# Side-chain changes in a minibinder against a DUF2288 domain-containing protein

A tryptophan in a loop near the N-terminus marks one end of a site on the DUF2288 domain-containing protein of Gammaproteobacteria. From there, the site runs along helical segments in which glutamates mix with small and hydrophobic side chains.

Target sequence: MHKPTPPDAWLAEEAENPELVRAKIISETARISWLELQKFYAAGSVISVAAELDLISVAFAFSRDDKQQVARWLQSGQVERASEQQAQQWYQQQAELWAVVISPWVLVQDKPLPQQLN

Starting minibinder, 93 residues: ETYLLFLYKNGLIRIVGPKNAEEKYEKIKKEYKENGGIFQGWRIKNPMFLEKLIEFFKEKLKVKEVKDEDILFTFEAENPLKAFLEFVKKLRS

Backbone model:
């Protein structure tokens, strides 16, 4: 049997490589209008991430099912289901948010685009 | 907008989109597996990620095709996965 790069080895390395997992989360993180996010809010799927946290790190913890870290953020209020007050504010402001799906959740963060910082 | 990224064992790196990528995803994924793909098609929804990816591989560009509102980039690298991991490492900085 020849020694090709085994497909299963690459798939296993991809799944277990935290740098690839993080890069995949970054690649799937998008700037989304609240108008488009409202349907997920109505389904109870939107999770708000505090601006002081790194959205990618929070999403990574969710993707790895890190229950202890997620519980700590929930307890501190830094991660929470989007509130009715937040939803109203984002609607009034016609907000665009950073968003990434870590099924079944949609994680969002109210933070400006880096390019806008000059 | 969603682009799809494919890495091939034969040295090709392909990015296709943005039109109809979501609707074509399963067809492209099936053809990708049959053609020796390393990845099952990453969805790129982040425009800054896409811009950095294209810039990193710009010197390896083999073909750029524009057809029916879609753009297909084909890059050639001796080891696509190793090159992609190098890009990922720089992305952290």
């Amino acid at each position: 049997m020849h020694k090709p790069t085994p497909p299963d080895a690459w798939l296993a390395e991809e799944a277990e490589n935290p740098e690839l997992v993080r890069a995949k989360i970054i690649s799937e993180t998008a700037r989304i209008s609240w108008l488009e996010l409202q349907k997920f809010y109505a389904a109870g799927s939107v999770i708000s991430v505090a601006a002081e946290l790194d959205l990618i790190s929070v999403a990574f913890a969710f993707s790895r099912d890190d229950k202890q870290q997620v519980a700590r953020w929930l307890q501190s209020g830094q991660v929470e289901r989007a509130s009715e007050q937040q939803a109203q504010q984002w609607y009034q402001q016609q907000a665009e948010l950073w968003a990434v799906v870590i099924s079944p959740w949609v994680l969002v963060q109210d933070k400006p685009l880096p390019q806008q910082l000059n | 907008e969603t682009y799809l990224l494919f890495l091939y064992k034969n040295g090709l790196i392909r990015i296709v989109g943005p039109k109809n990528a979501e609707e074509k995803y399963e067809k492209i994924k099936k053809e990708y597996k049959e053609n020796g793909g390393i990845f099952q098609g990453w969805r790129i929804k982040n425009p800054m990620f896409l811009e950095k990816l294209i810039e990193f591989f710009k010197e390896k560009l083999k073909v750029k095709e524009v057809k029916d509102e879609d753009i297909l980039f084909t890059f050639e690298a001796e080891n696509p996965l190793k090159a992609f991991l190098e890009f990922v490492k720089k992305l952290r900085s």

All structures and binding outcomes described here come from computation, and none has been measured. Target residues are always labelled as such, and all others belong to the binder. Each mutant is made from the working design, the best one so far, and compared with it.

At the start, the binder's third strand, the following loop and its second helix gather around target S27. Its third helix lies against target W10, E19, L20 and A23.

## 1. R43G

Versus the working design, R43G is predicted to bind far worse. R43, in the third strand, makes a backbone hydrogen bond to target S27, whereas glycine only grazes target S27 and E28. Glycine's flexibility may loosen the strand that positions this bond. R43 stays.

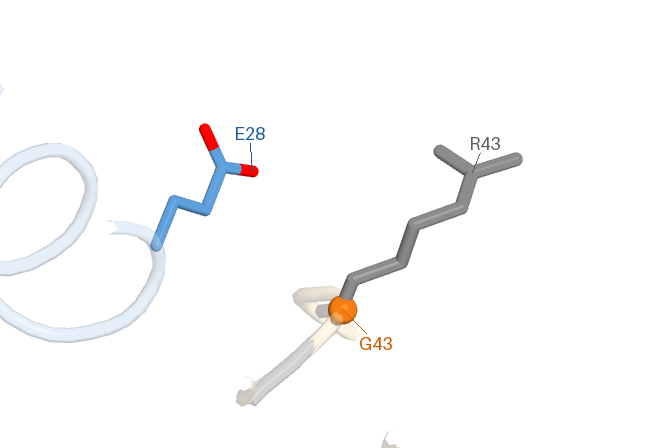
R43G near target E28, with the old side chain in gray, the new residue in orange and the target in blue. Each close-up shows one of several predicted models, with close polar atoms joined by dashes; a bond that most other predictions lack is treated as absent in the text.

## 2. V88L

With V88L, binding is expected to fall sharply relative to the working design. In the third helix, V88 rests against target E19 and A23. Leucine keeps only the latter contact, although F39 now reaches target W10. The longer side chain may fit poorly between the helices, and valine is retained.

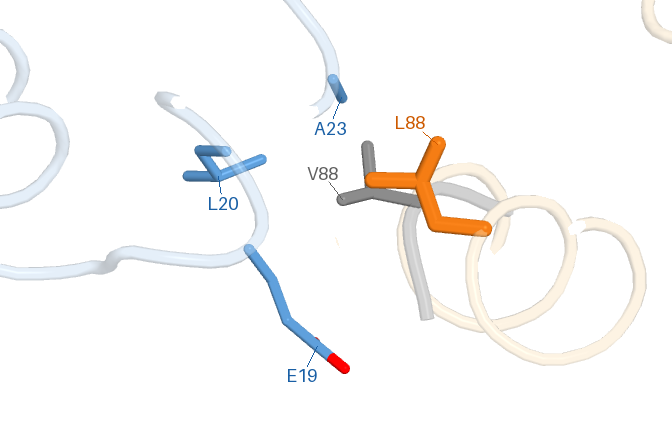
V88L with target E19, L20 and A23.

## 3. N46T

Relative to the working design, N46T is predicted to strongly disfavor complex formation. The loop residue N46 hydrogen-bonds to the backbone of target I26 and T29, and its own backbone pairs with that of target S27. The mutant cannot be placed reliably on the target and is dropped. Threonine, shorter and branched, probably cannot reproduce the bonds of the asparagine amide.

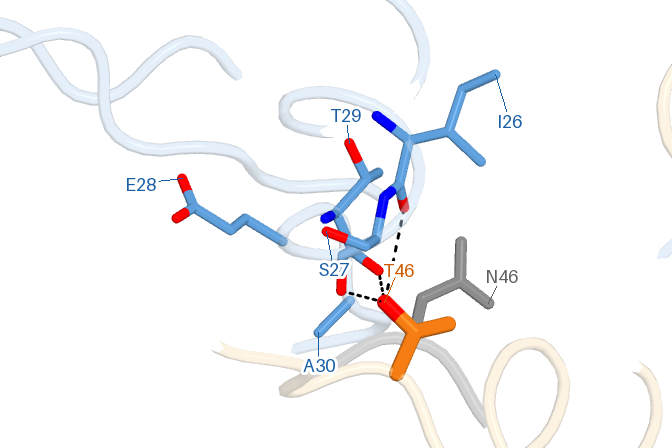
N46T beside the target segment from I26 to A30.

## 4. N46D

The computed interface for N46D is far worse than that of the working design. No dependable arrangement of the complex emerges, and N46 stays. Aspartate has nearly the shape of asparagine but lacks its hydrogen-bond donor, which suggests that the backbone at target I26 and T29 needs a donor and tolerates a negative charge poorly.

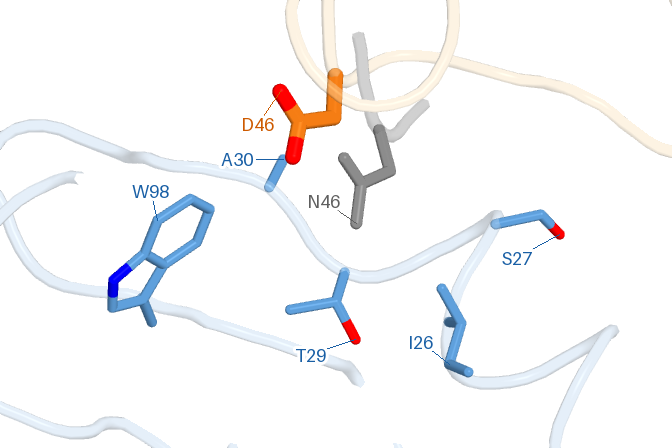
N46D with target I26, S27, T29, A30 and W98.

## 5. F39L, L85K and R92M

The mutant combining F39L, L85K and R92M is predicted to bind more avidly than the working design. In the third strand, L39 gives up the contact of F39 with target E14 and only brushes target T5. In the third helix, position 85 leaves target L20, and its lysine lies against target W10 and forms a salt bridge with target E13. M92 loses the arginine's salt bridge to target E19 but spreads across target E19, R22, A23 and I26.

Elsewhere, Q40 gains a hydrogen bond to target W10, while W42 and F84 part from target L20. The new charge pair and the broader packing could both help, but no single change can be credited. All three enter the working design.

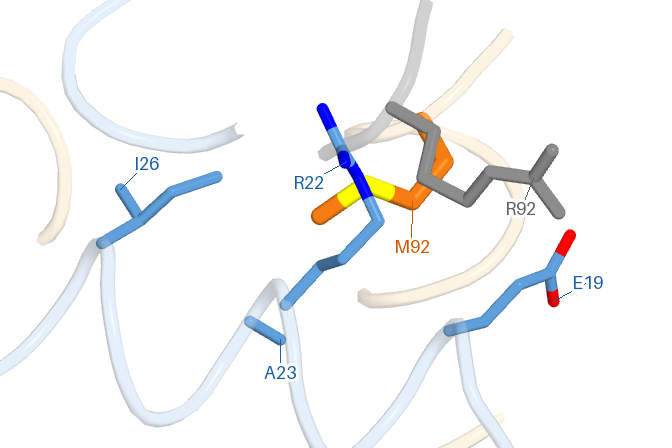
R92M with target E19, R22, A23 and I26.

## 6. Q40Y

The binder bearing Q40Y is modelled to engage the target less tightly than the working design does. Q40, in the third strand, hydrogen-bonds to target W10. Tyrosine bonds to target E14 instead and touches target W10, L11 and E14. The binder shifts, bringing I38 onto target W10 and taking L81 and K85 off it. Accommodating the ring may cost more than its contacts return, and Q40 is kept.

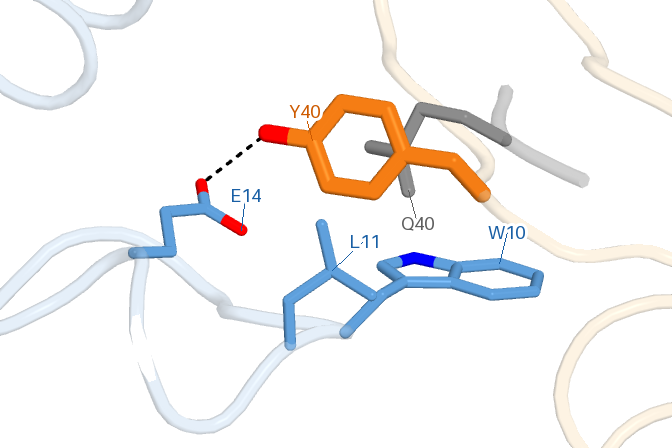
Q40Y with target W10, L11 and E14.

## 7. N46D

Versus the current working design, N46D is predicted to bind far worse. Asparagine still bonds to the backbone of target I26 and T29 in this background, and aspartate again leaves the binder without a reliable placement. The three adopted changes apparently do not relieve the need for the amide, so N46 remains.

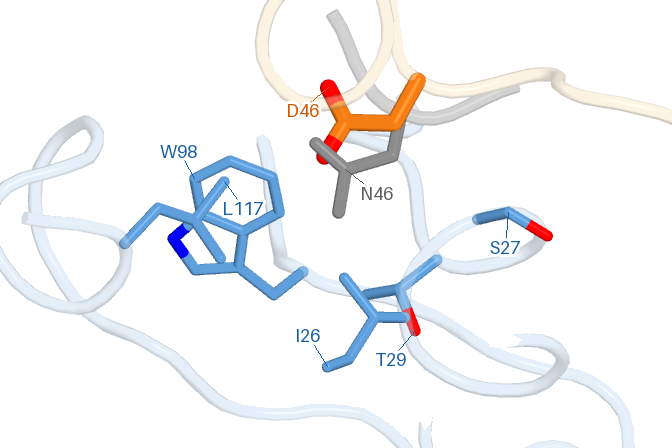
N46D with target I26, S27, T29, W98 and L117.

## 8. Q40Y, W42F and M92R

With Q40Y, W42F and M92R together, binding is expected to drop far below that of the working design. Y40 again trades a hydrogen bond to target W10 for one to target E14. On the same strand, W42 covers target W10, A23, K24 and S27, but the smaller F42 reaches only the last two. R92 holds no lasting contact where methionine lay along the target helix.

The binder shifts, with L81 and K85 leaving target W10 and Y25 meeting it. Reduced packing is a plausible cause, though it cannot be assigned to one change. None is adopted.

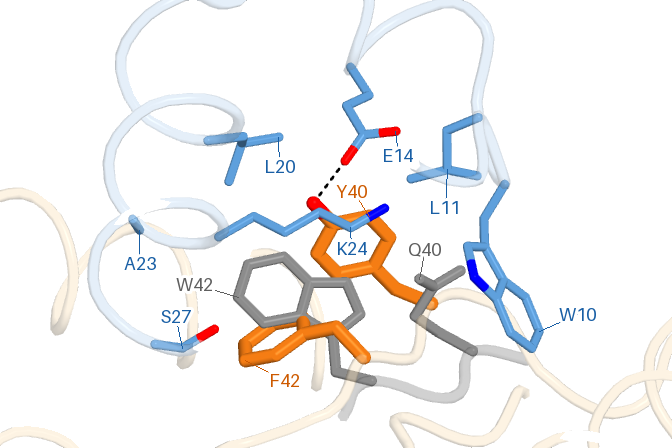
W42F and Q40Y with target W10, L11, E14, L20, A23, K24 and S27.

## 9. F49T

Relative to the working design, F49T is predicted to weigh heavily against complex formation. F49, in the second helix, covers target A23, I26 and S27, while the threonine mutant has no well-defined position on the target. A small polar side chain probably cannot replace the ring over this largely nonpolar patch. F49 stays.

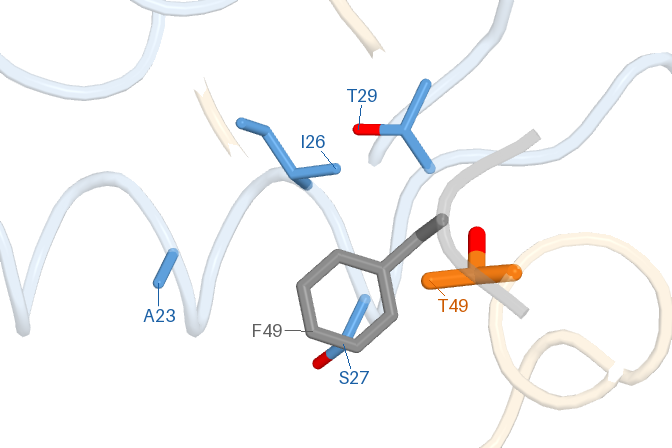
F49T with target A23, I26, S27 and T29.

## 10. K45R

The computed interface for K45R is about as good as that of the working design. At this loop position, both residues pair their backbone with that of target S27 and lie against target E28. The binder shifts, losing the Q40 hydrogen bond and K85 packing at target W10. Arginine preserves length and positive charge, which may explain the tolerance. With no clear gain, K45 is kept.

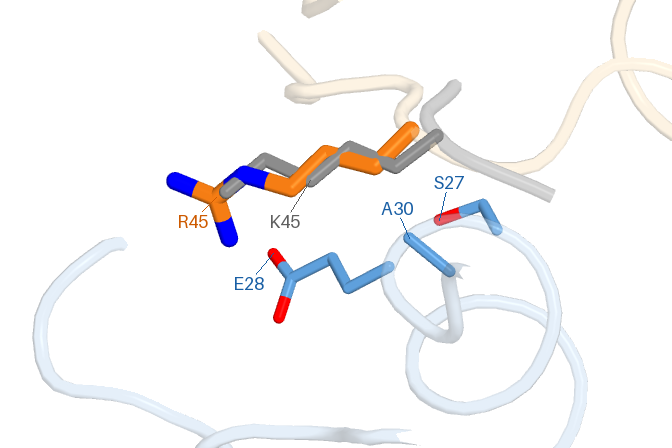
K45R with target S27, E28 and A30.

## 11. M92S

The M92S mutant is predicted to bind about as well as the working design. Serine only skims target E19, giving up the methionine's packing along the target helix. As the binder shifts, Q40, L81 and K85 lose interactions with target W10, while Y32 meets it and R43 forms a salt bridge with target E28. These gains may offset the losses, or the methionine may contribute less than its contacts suggest. M92 remains.

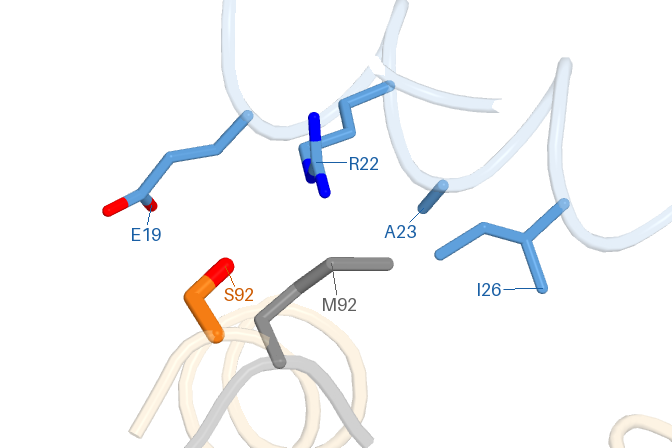
M92S with target E19, R22, A23 and I26.

## 12. Y32F

The binder bearing Y32F is modelled to engage the target more tightly than the working design does. Y32, in the first helix, scarcely reaches target T5, whereas F32 sits against target W10. From the same helix, Y25 now touches and hydrogen-bonds to target W10, and K29 forms a salt bridge with target D8. The Q40 bond and L81 contact with target W10 are lost, as is the F49 contact with target A23.

Removing the hydroxyl plausibly lets the ring settle against the tryptophan without burying a polar group. Y32F joins the working design.

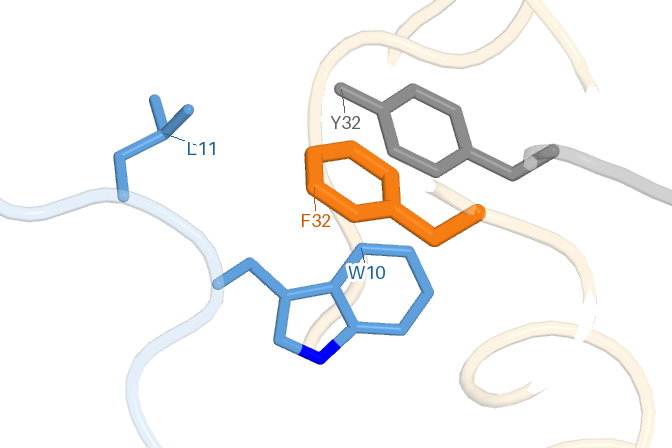
Y32F with target W10 and L11, the old binder superimposed on the new pose.

## 13. R43N

Versus the working design, R43N is predicted to bind worse. R43 now makes both a backbone hydrogen bond to target S27 and a salt bridge with target E28, and the shorter, neutral asparagine hardly reaches either residue. The binder shifts: L81 and F84 take the place of Y25 at target W10, and K29 loses its bridge to target D8. Like glycine, asparagine is a poor strand former, so both backbone shape and charge may matter. R43 stays.

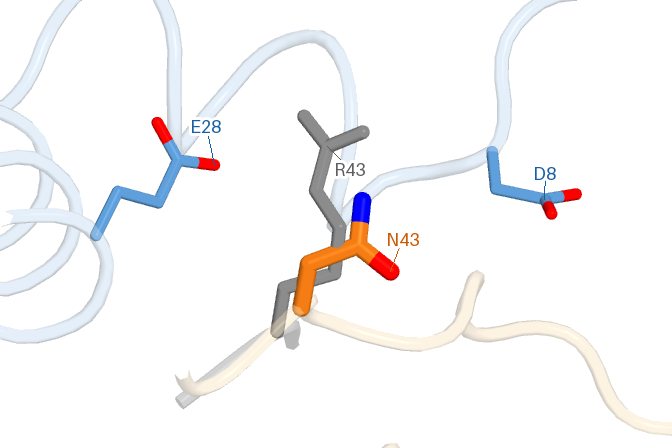
R43N with target D8 and E28.

## 14. W42F

With W42F alone, binding is expected to decrease greatly relative to the working design. W42 hydrogen-bonds to target E14 and lies across target E14, A23, K24 and S27, while F42 keeps no persistent contact. F84 and K85 also replace V88 at target L20, and M92 leaves target E19. The indole's breadth and its NH donor probably both count, and tryptophan is retained.

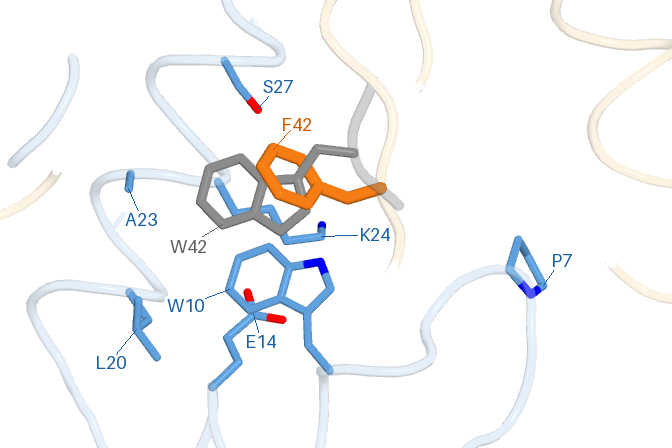
W42F with target P7, W10, E14, L20, A23, K24 and S27.

## 15. K29R, N46Y and M92Y

Relative to the working design, the combination of K29R, N46Y and M92Y is predicted to strongly disfavor the complex. The original residues hold three separate regions: K29 at target D8 and W10, N46 at the backbone around target S27, and M92 along the target helix. The mutant yields no trustworthy bound structure and is set aside. Earlier mutants make the loss of N46 a likely cause, but it is not isolated here.

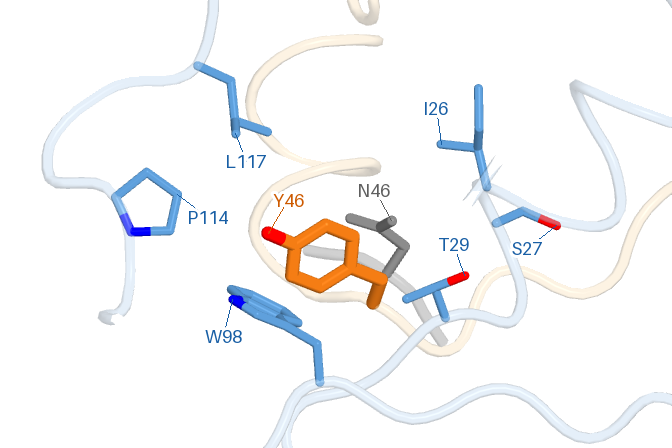
N46Y with target I26, S27, T29, W98, P114 and L117.

## 16. K45H

The computed interface for K45H is far worse than that of the working design. Histidine keeps the backbone pairing with target S27 and the contact with target E28, so the contacts do not explain the result. One possibility is that this acidic neighbor favors a long cation such as lysine or arginine over a mostly neutral ring. K45 stays.

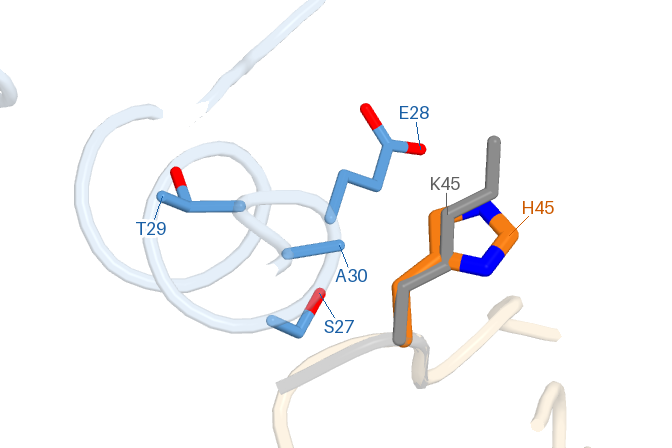
K45H with target S27, E28, T29 and A30.

## 17. I28M

The I28M mutant is predicted to bind more avidly than the working design. Position 28, in the first helix, only grazes target W10 with either side chain. Elsewhere, F32 gains contact with target L11 and Q40 with target L11 and E14, while G41 loses a backbone hydrogen bond to target W10. The benefit appears indirect, perhaps because unbranched methionine lets its neighbors settle differently. I28M is carried forward.

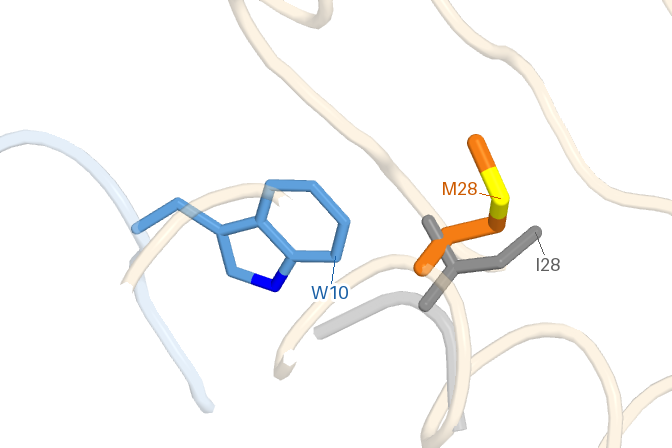
I28M with target W10.

## 18. Y25I, F49Y and M92W

The binder bearing Y25I, F49Y and M92W is modelled to engage the target far less tightly than the working design does. Its placement is too uncertain for new contacts to be read. Isoleucine cannot make the side-chain hydrogen bonds of Y25 to target D8 and W10. F49Y adds a hydroxyl to the ring covering target I26 and S27, and M92W adds bulk against the target helix. Any of these could be responsible, and none is kept.

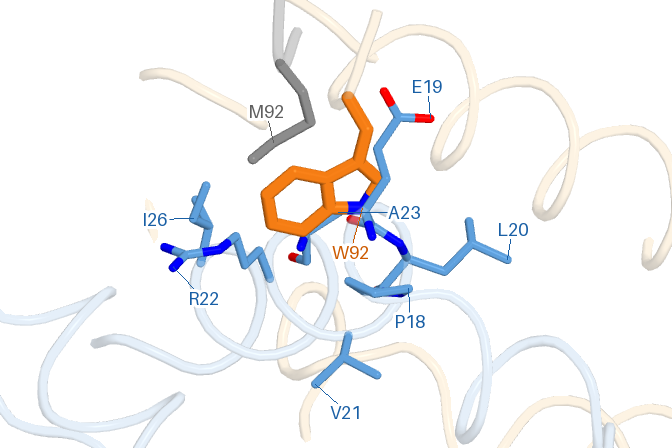
M92W beside the target segment from P18 to A23 and target I26, the mutant superimposed on the earlier design's pose.

## 19. K45V

Versus the working design, K45V is predicted to bind far worse. Valine keeps the backbone pairing with target S27 and the contact with target E28 but no longer reaches target A30. The binder shifts, and although L39, W42 and F49 gain interactions, F6 leaves target W10 and Y25 loses its hydrogen bonds to target D8 and W10. Together with K45R and K45H, this suggests a preference for a long, positive side chain. K45 remains.

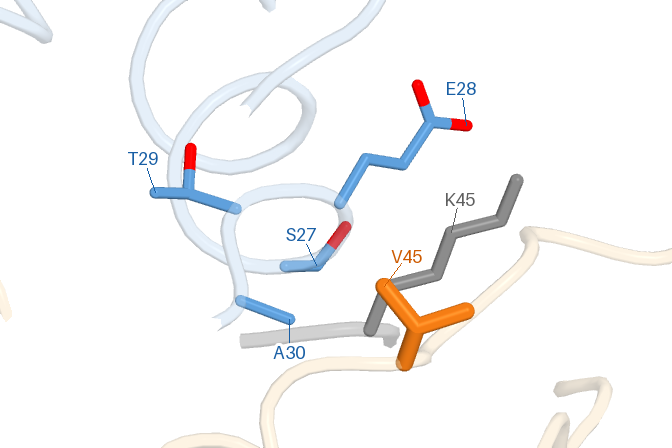
K45V with target S27, E28, T29 and A30.

## The final design and what the target favors

The best design overall is mutant 17, which carries I28M, Y32F, F39L, L85K and R92M. It is predicted to bind far better than the starting design, and its interface is modelled with confidence.

Final sequence: ETYLLFLYKNGLIRIVGPKNAEEKYEKMKKEFKENGGILQGWRIKNPMFLEKLIEFFKEKLKVKEVKDEDILFTFEAENPLKAFKEFVKKLMS

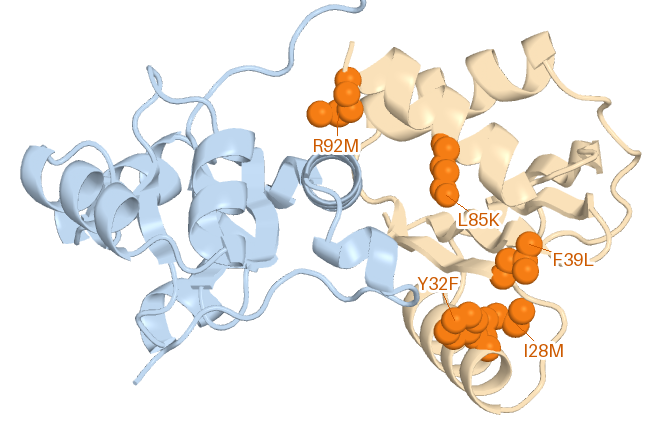
The final complex, with the target in pale blue, the binder in pale orange and side chains that differ from the start as orange spheres.

Around target S27, the predictions favor a strand and loop that preserve backbone hydrogen bonding. They call for asparagine at 46 against the target backbone, and for arginine at 43 and lysine or arginine at 45 beside target E28. Along the target helix, they favor tryptophan at 42, phenylalanine at 49 and a compact valine at 88. Position 92 is more permissive, accepting methionine or serine.

Around target W10, the predictions favor a nonpolar ring at 32 and a flexible methionine at 28. In that arrangement, Y25 hydrogen-bonds to target D8 and W10, Q40 bonds to target E14, and K29 and K85 pair with target D8 and E13, respectively. The separate contributions of Y25, K29, L39 and K85 remain untested.

The predictions argue against threonine or aspartate at 46, glycine or asparagine at 43, histidine or valine at 45, smaller side chains at 42 or 49, and the added bulk of tyrosine at 40 or leucine at 88.